# Side chains at an antibody interface with a DUF551 protein

The target is a DUF551 domain-containing protein from Enterobacterales.

Target sequence: MSWISVDDELPKVTRSFELFIINSDKGIGVAYYSPHDGFKNVHINGSVQHSHHDITHWMQLPHPPASK

Starting antibody Fv, with heavy (HC) and light (LC) chains each numbered sequentially: VH: EVQLVESGAEVKKPGASVKVSCKASGYTFTHRMIHWVRQAPGQRLEWMGWIRPSNGDTKYSQKFQDRVTITRDTSASTAYMELSSLRSEDTAIYYCARFSLRASGNPNGGGGPTLAYWGQGTLVTVSS VL: QSALTQPASVSGSPGQSITISCTGTSSDVELINSVSWFQQHPGKAPKLMLYDVSERPSGVSSRFSGSKSGNTASLTISGLQAEDEADYYCSSFAGNYDPVFGGGTKLTVL

Modelled complex:
């Protein structure tokens, strides 16, 4: 729901690494983040990205839909 | 194509102030920090400070914090750096540069922060 | 506190390879993990040649390559040409957003 600028802060992970929604100069996608490696496994529009892109914002994934 | 275009050269006397502009194009101005870096003749690059254009937050180098003010005009997509109480040692080229954080689909990382885009530089000469 | 150290000058002959080093202080070992390299000709703005140690932006010749070992990042220029004569700066970020520049290296092509 709310975008966080990478210029303000980077994701904080509570596990080894976590998946985030990202905004880039080429559109919205997903990427893993870890403090050691930074953003990685970038996919935009469902496609793996071979070129480097400017990551501008990130967002937590929503919680899964309720079971019942 | 990201471009940063700076204002023209300035000649100032000691004790005056100078304000350099940096007009950005080719991206959403509020999405990225702008840094100011200067270089005196024959000297190294020297960071002065940054601004977050979205909210106007700044951070200044300890060396310059008493004399530098960095501002922006989001409607003009322009950042400004003002240096007051000028001295002869402030003679330098003043650059604006844009922050980037790059990444790819590489599972091992292989990207990171850099200053990928620079203005052409503004020569400020301080002489009596 | 945070510092990147470069040699003041290096020289080479056309066709040779040269290497410019960039060494972090012991307190800033992580600075070397995200080093950028800039080329600067007299009177011109710095140009990004490499970032994240070894990544080349589009349009930069493959003669420019980067590596790291320990607390030292290196820029290697192979097949040295006259137009490579310039000042070269390494740079990184203290924390996430505060740039640190090396002192610069003047490359002379003899």

All structures and effects here come from comparing computer predictions, and none is measured.

## HC CDR-H3 beside target V42 and H52

The first variant is HC S104Y. In the parent, the best design so far, the serine shares a backbone hydrogen bond with target V42 and rests against target H52. The mutation is predicted to destabilize the complex severely. No reliable binding geometry emerges, possibly because the ring cannot fit where the backbones meet.

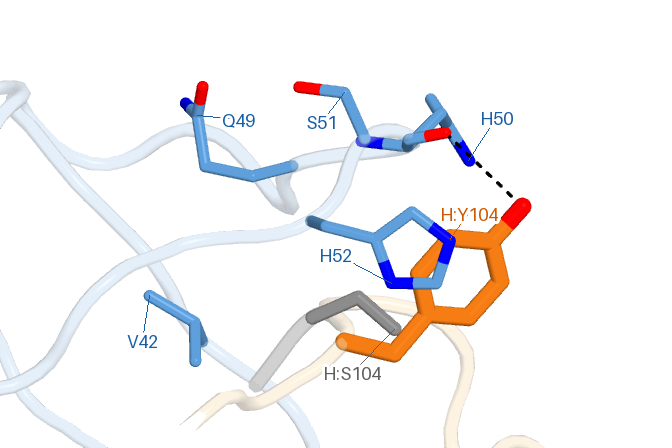
HC S104Y near target V42 and H52, with the old side chain gray, the new one orange and target residues blue. Only one of the repeated predictions is pictured each time, with dashes for its possible hydrogen bonds; the discussion ignores those that don't recur across predictions.

HC S104T adds just a methyl group to the same serine. It is predicted to impair binding. Threonine keeps the serine's contacts, but HC R102 and G110 lose theirs with target H52, suggesting that even a small branch disturbs the loop here.

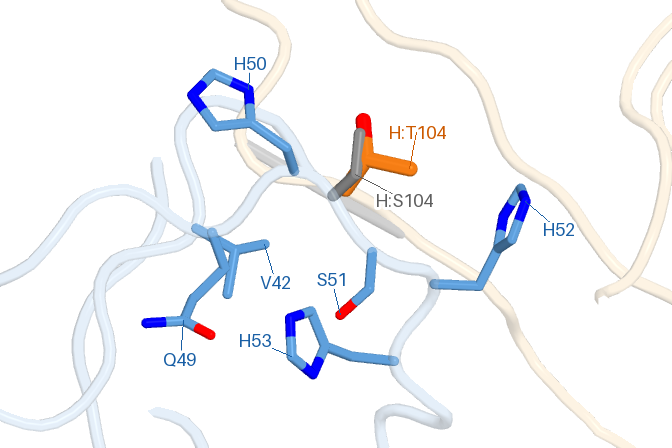
HC S104T with target V42, H52 and H53.

HC S104G removes this side chain altogether. Predicted binding is essentially unchanged. The bond to target V42 survives while the H52 contact disappears, so this position seems to need smallness more than a hydroxyl. The parent retains serine.

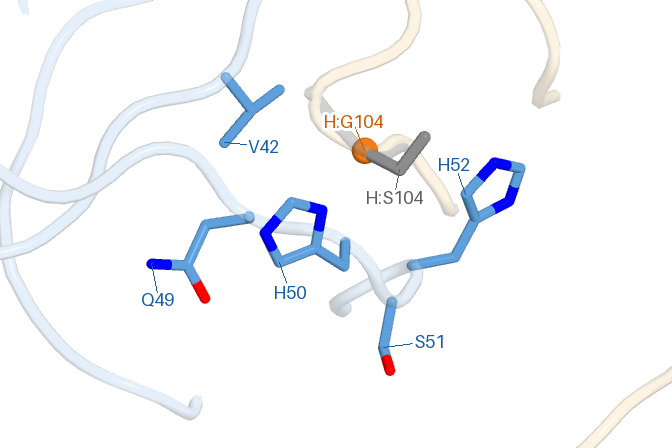
HC S104G with target V42 and H52.

## Around target V6, L10 and the histidines

LC Y97G replaces a CDR-L3 tyrosine that lies against target V6, D7 and D8 and hydrogen bonds to the backbone of V6 and E9. The complex is predicted to be destabilized. Glycine makes no lasting contact, and probably leaves this patch uncovered.

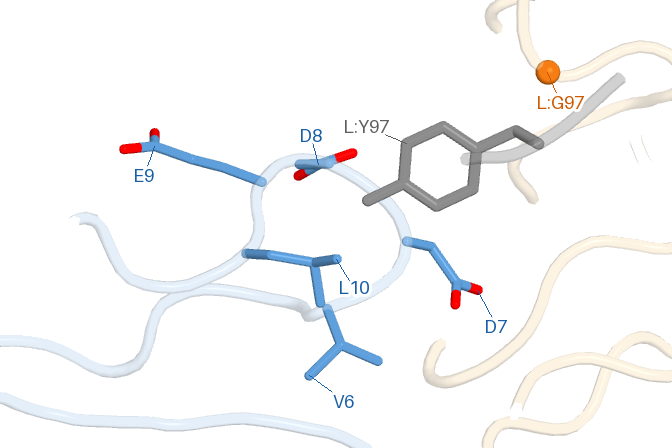
LC Y97G with target residues V6 through L10.

HC A103L enlarges an alanine that meets target F39 and I55 and shares a backbone hydrogen bond with H53. This is predicted to impair binding greatly. The antibody has no dependable placement, perhaps because leucine reaches too far for the space.

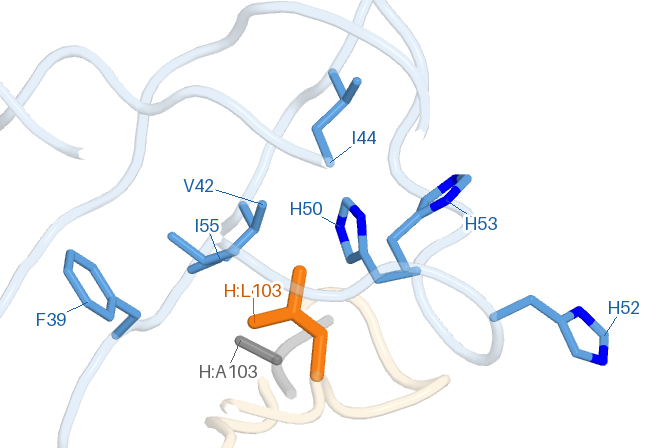
HC A103L with target F39, H53 and I55.

HC S100G trims a serine that only grazes target D54. Predicted stability stays about level. Glycine is equally marginal, so the hydroxyl apparently contributes little.

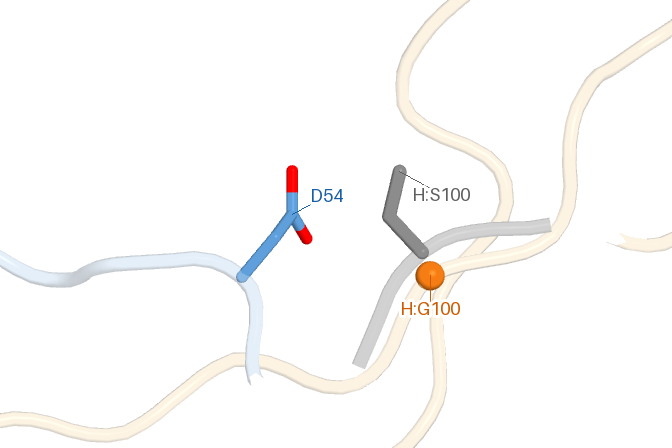
HC S100G beside target D54.

In LC E55S, the residue replaced is a CDR-L2 glutamate leaning on target H52. The prediction shows no clear change in binding. Serine hardly reaches H52, suggesting that this contact is dispensable.

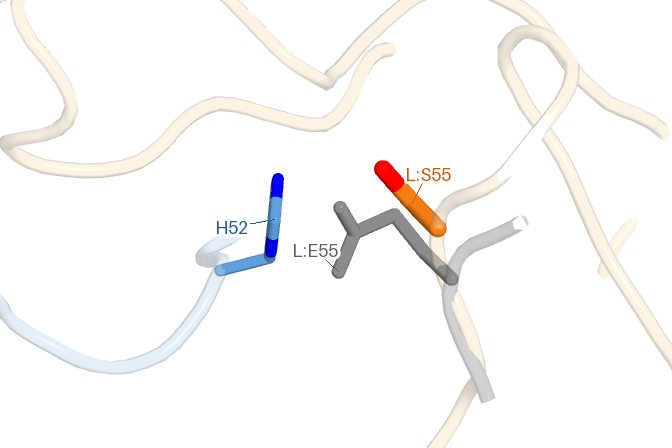
LC E55S beside target H52.

LC N96L exchanges an asparagine at the fringe of target L10 for a hydrophobic residue. The predicted effect is neutral. Leucine does settle against L10, but an added contact need not bring a benefit. The starting design is still the parent.

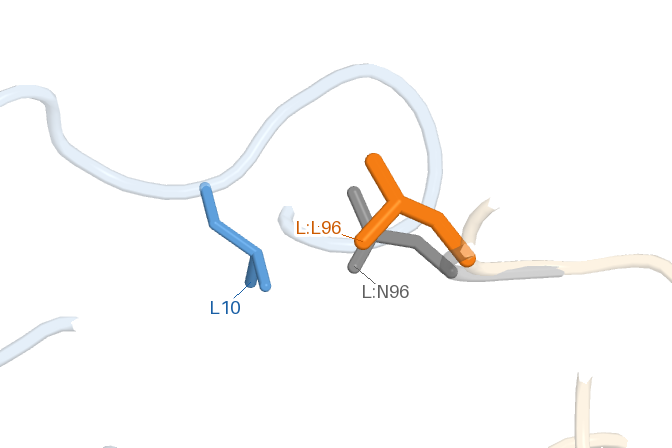
LC N96L beside target L10.

LC Y97W puts a larger ring system in place of the tyrosine covering target V6 to D8. It is predicted to stabilize the complex, and the variant becomes the parent. Tryptophan lies against target D7 and L10 and hydrogen bonds to the backbone of V6 and D7. Together with the glycine result, this suggests that the patch suits a broad aromatic side chain that can donate a hydrogen bond.

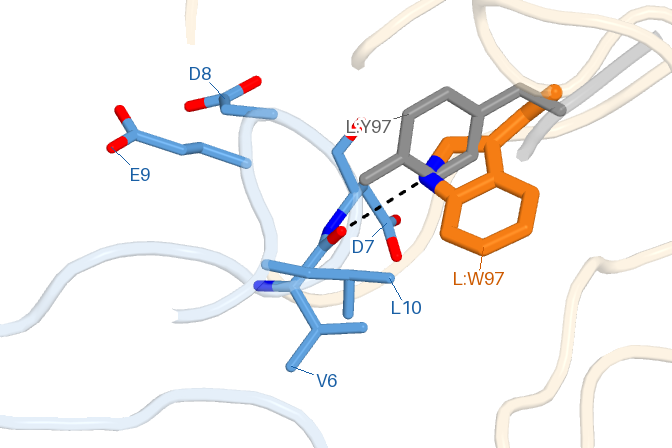
LC Y97W with target V6, D7 and L10.

## HC CDR-H3 around target F39

HC P107D replaces a proline that only brushes target K40 and N41. A large destabilization of the complex is predicted. Aspartate gains a hydrogen bond to N41, so the contacts do not explain the result. Proline restricts backbone rotation and may hold this glycine-rich loop in shape.

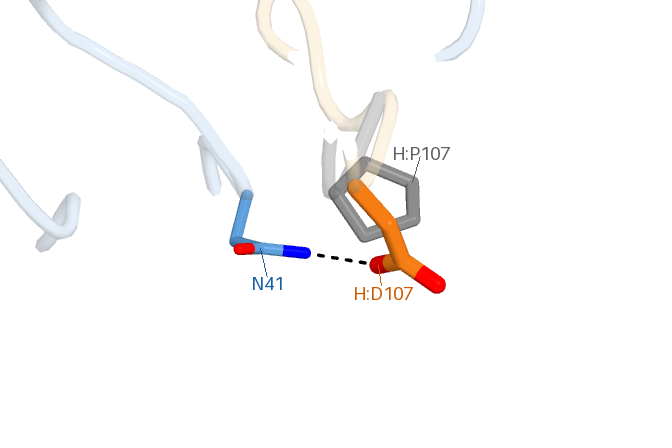
HC P107D beside target N41.

HC L101Y alters a leucine whose side chain touches target V6 and F39, and whose backbone hydrogen bonds to D54 and I55. The mutation is predicted to improve binding and is carried forward. Tyrosine preserves those contacts, reaches target L10 and hydrogen bonds to the F39 backbone. Nearby, HC G111 gains backbone bonds with target D37 and F39. The ring probably fills the hydrophobic site more completely while its hydroxyl finds a polar partner.

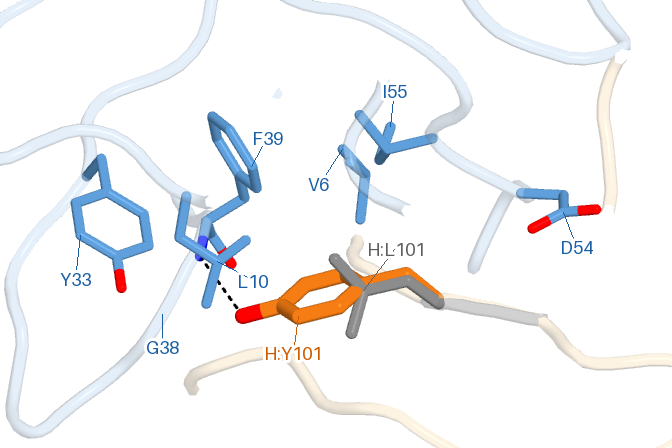
HC L101Y with target V6, L10, F39, D54 and I55.

## The target's aspartates

HC F99K puts a positive charge where phenylalanine rests against target D7. Binding is predicted to be impaired. Lysine forms a salt bridge with D7, but LC W97 loses its backbone bonds to target V6 and D7 and its contact with L10. The new ion pair seemingly fails to repay the disruption next door.

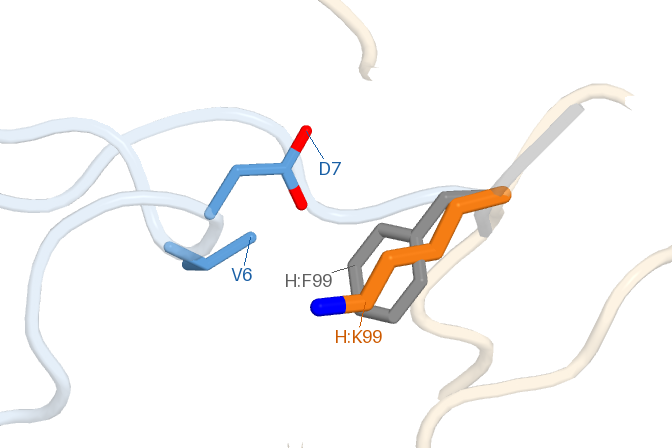
HC F99K with target V6 and D7.

HC R52F replaces a CDR-H2 arginine that forms a salt bridge with target D8 and hydrogen bonds to the D7 backbone. This is predicted to destabilize the complex strongly. Phenylalanine touches target S5 and D7 but can make neither polar interaction, which likely accounts for the loss.

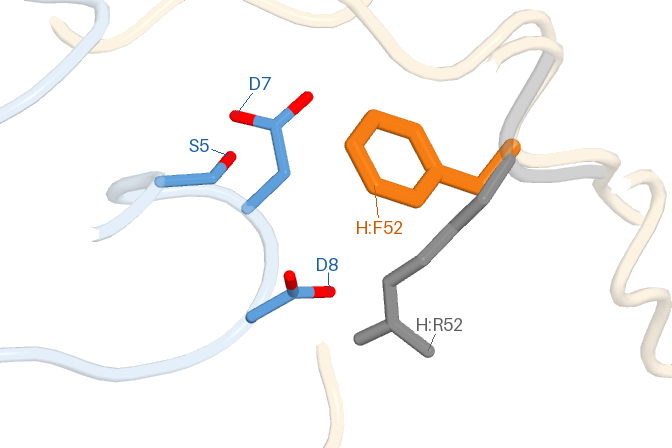
HC R52F with target S5, D7 and D8.

HC G110S adds a side chain to a glycine that skims target D37, F39 and K40. Predicted binding remains about the same. Serine contacts D37, and HC P107 now meets target N41, without evident benefit. Glycine stays in the parent.

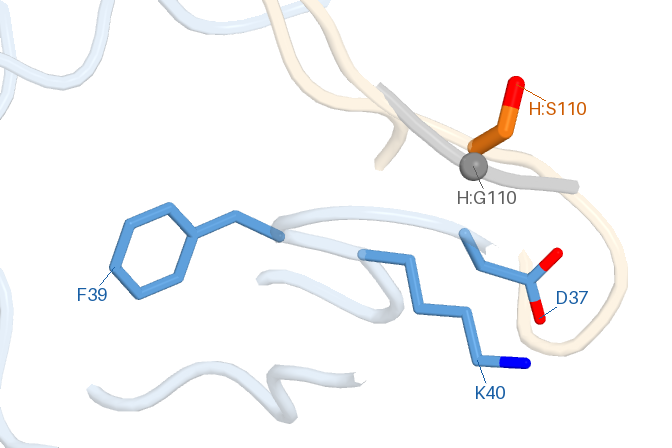
HC G110S with target D37, F39 and K40.

HC R98H substitutes for the arginine that forms a salt bridge with target D54. The variant is predicted to impair binding. Histidine, shorter and mostly uncharged at neutral pH, scarcely reaches D54, so the missing ion pair is the probable cause.

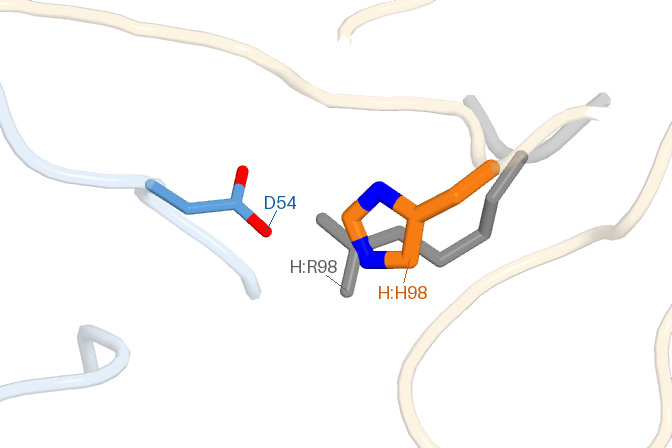
HC R98H beside target D54.

## HC CDR-H3 along target H52 to I55

HC A103V returns to the alanine facing target F39 and I55. It is predicted to stabilize the complex, giving a new parent. Valine keeps these contacts and the backbone bond with target H53, and also reaches V42. The loop adjusts, with HC G105 gaining a backbone bond to target S51 while HC S104 and G111 lose such bonds. Valine's compact branch plausibly fills a space that the longer leucine, tested in an earlier parent, overfills.

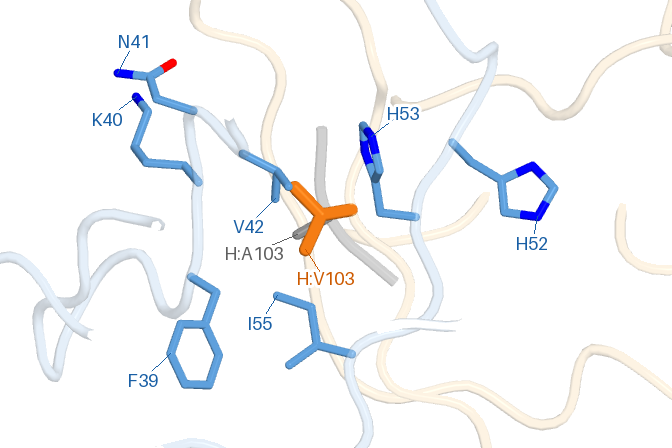
HC A103V with target F39, V42, H53 and I55.

HC R102S shortens an arginine that lies along target H52. The mutation is predicted to destabilize the complex. Serine gives up H52 and makes only glancing contact with H53, suggesting that the long side chain supplies useful surface even without a salt bridge.

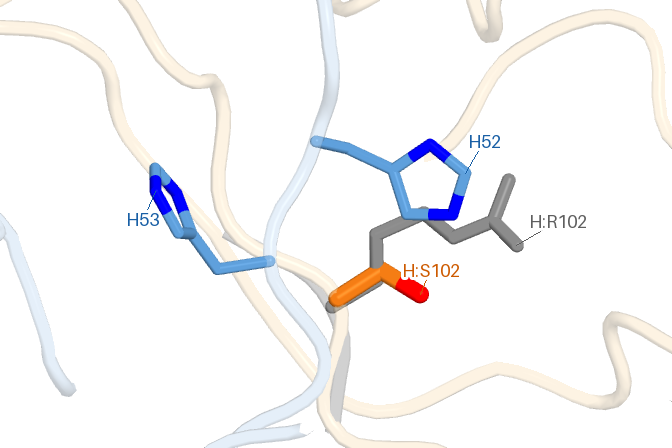
HC R102S with target H52 and H53.

## The whole interface

The best design combines LC Y97W, HC L101Y and HC A103V. It is predicted to improve binding greatly over the start, with a confidently modelled interface.

Final sequences: VH: EVQLVESGAEVKKPGASVKVSCKASGYTFTHRMIHWVRQAPGQRLEWMGWIRPSNGDTKYSQKFQDRVTITRDTSASTAYMELSSLRSEDTAIYYCARFSYRVSGNPNGGGGPTLAYWGQGTLVTVSS VL: QSALTQPASVSGSPGQSITISCTGTSSDVELINSVSWFQQHPGKAPKLMLYDVSERPSGVSSRFSGSKSGNTASLTISGLQAEDEADYYCSSFAGNWDPVFGGGTKLTVL

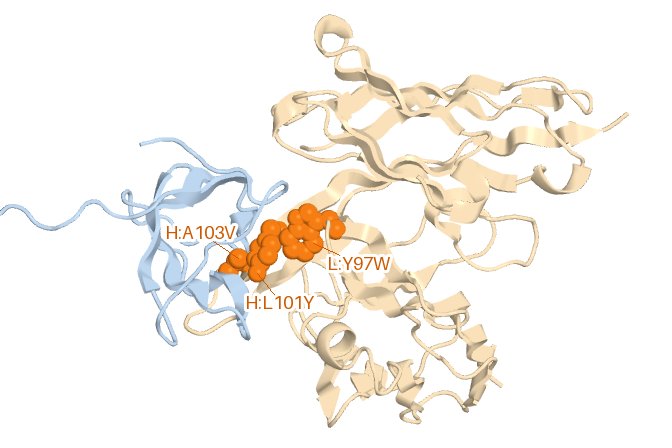
The final complex, with the target pale blue, the antibody pale orange and the changed side chains as orange spheres.

The predictions favor close filling of the hydrophobic surface formed by target V6, L10, F39, V42 and I55. That means tryptophan at LC 97 and tyrosine at HC 101, both hydrogen bonding to the target's backbone, and a compact valine at HC 103. They also favor arginines at HC 52 and 98 opposite target D8 and D54, phenylalanine at HC 99 against target D7, and the long arginine at HC 102 against target H52.

They disfavor leucine at HC 103, threonine or tyrosine in place of the small residue at HC 104, and aspartate in place of HC P107. Changes at HC 100 and 110 and LC 55 and 96 make little predicted difference. A new hydrogen bond or salt bridge is not enough in these models, and is best judged alongside what the neighboring residues lose.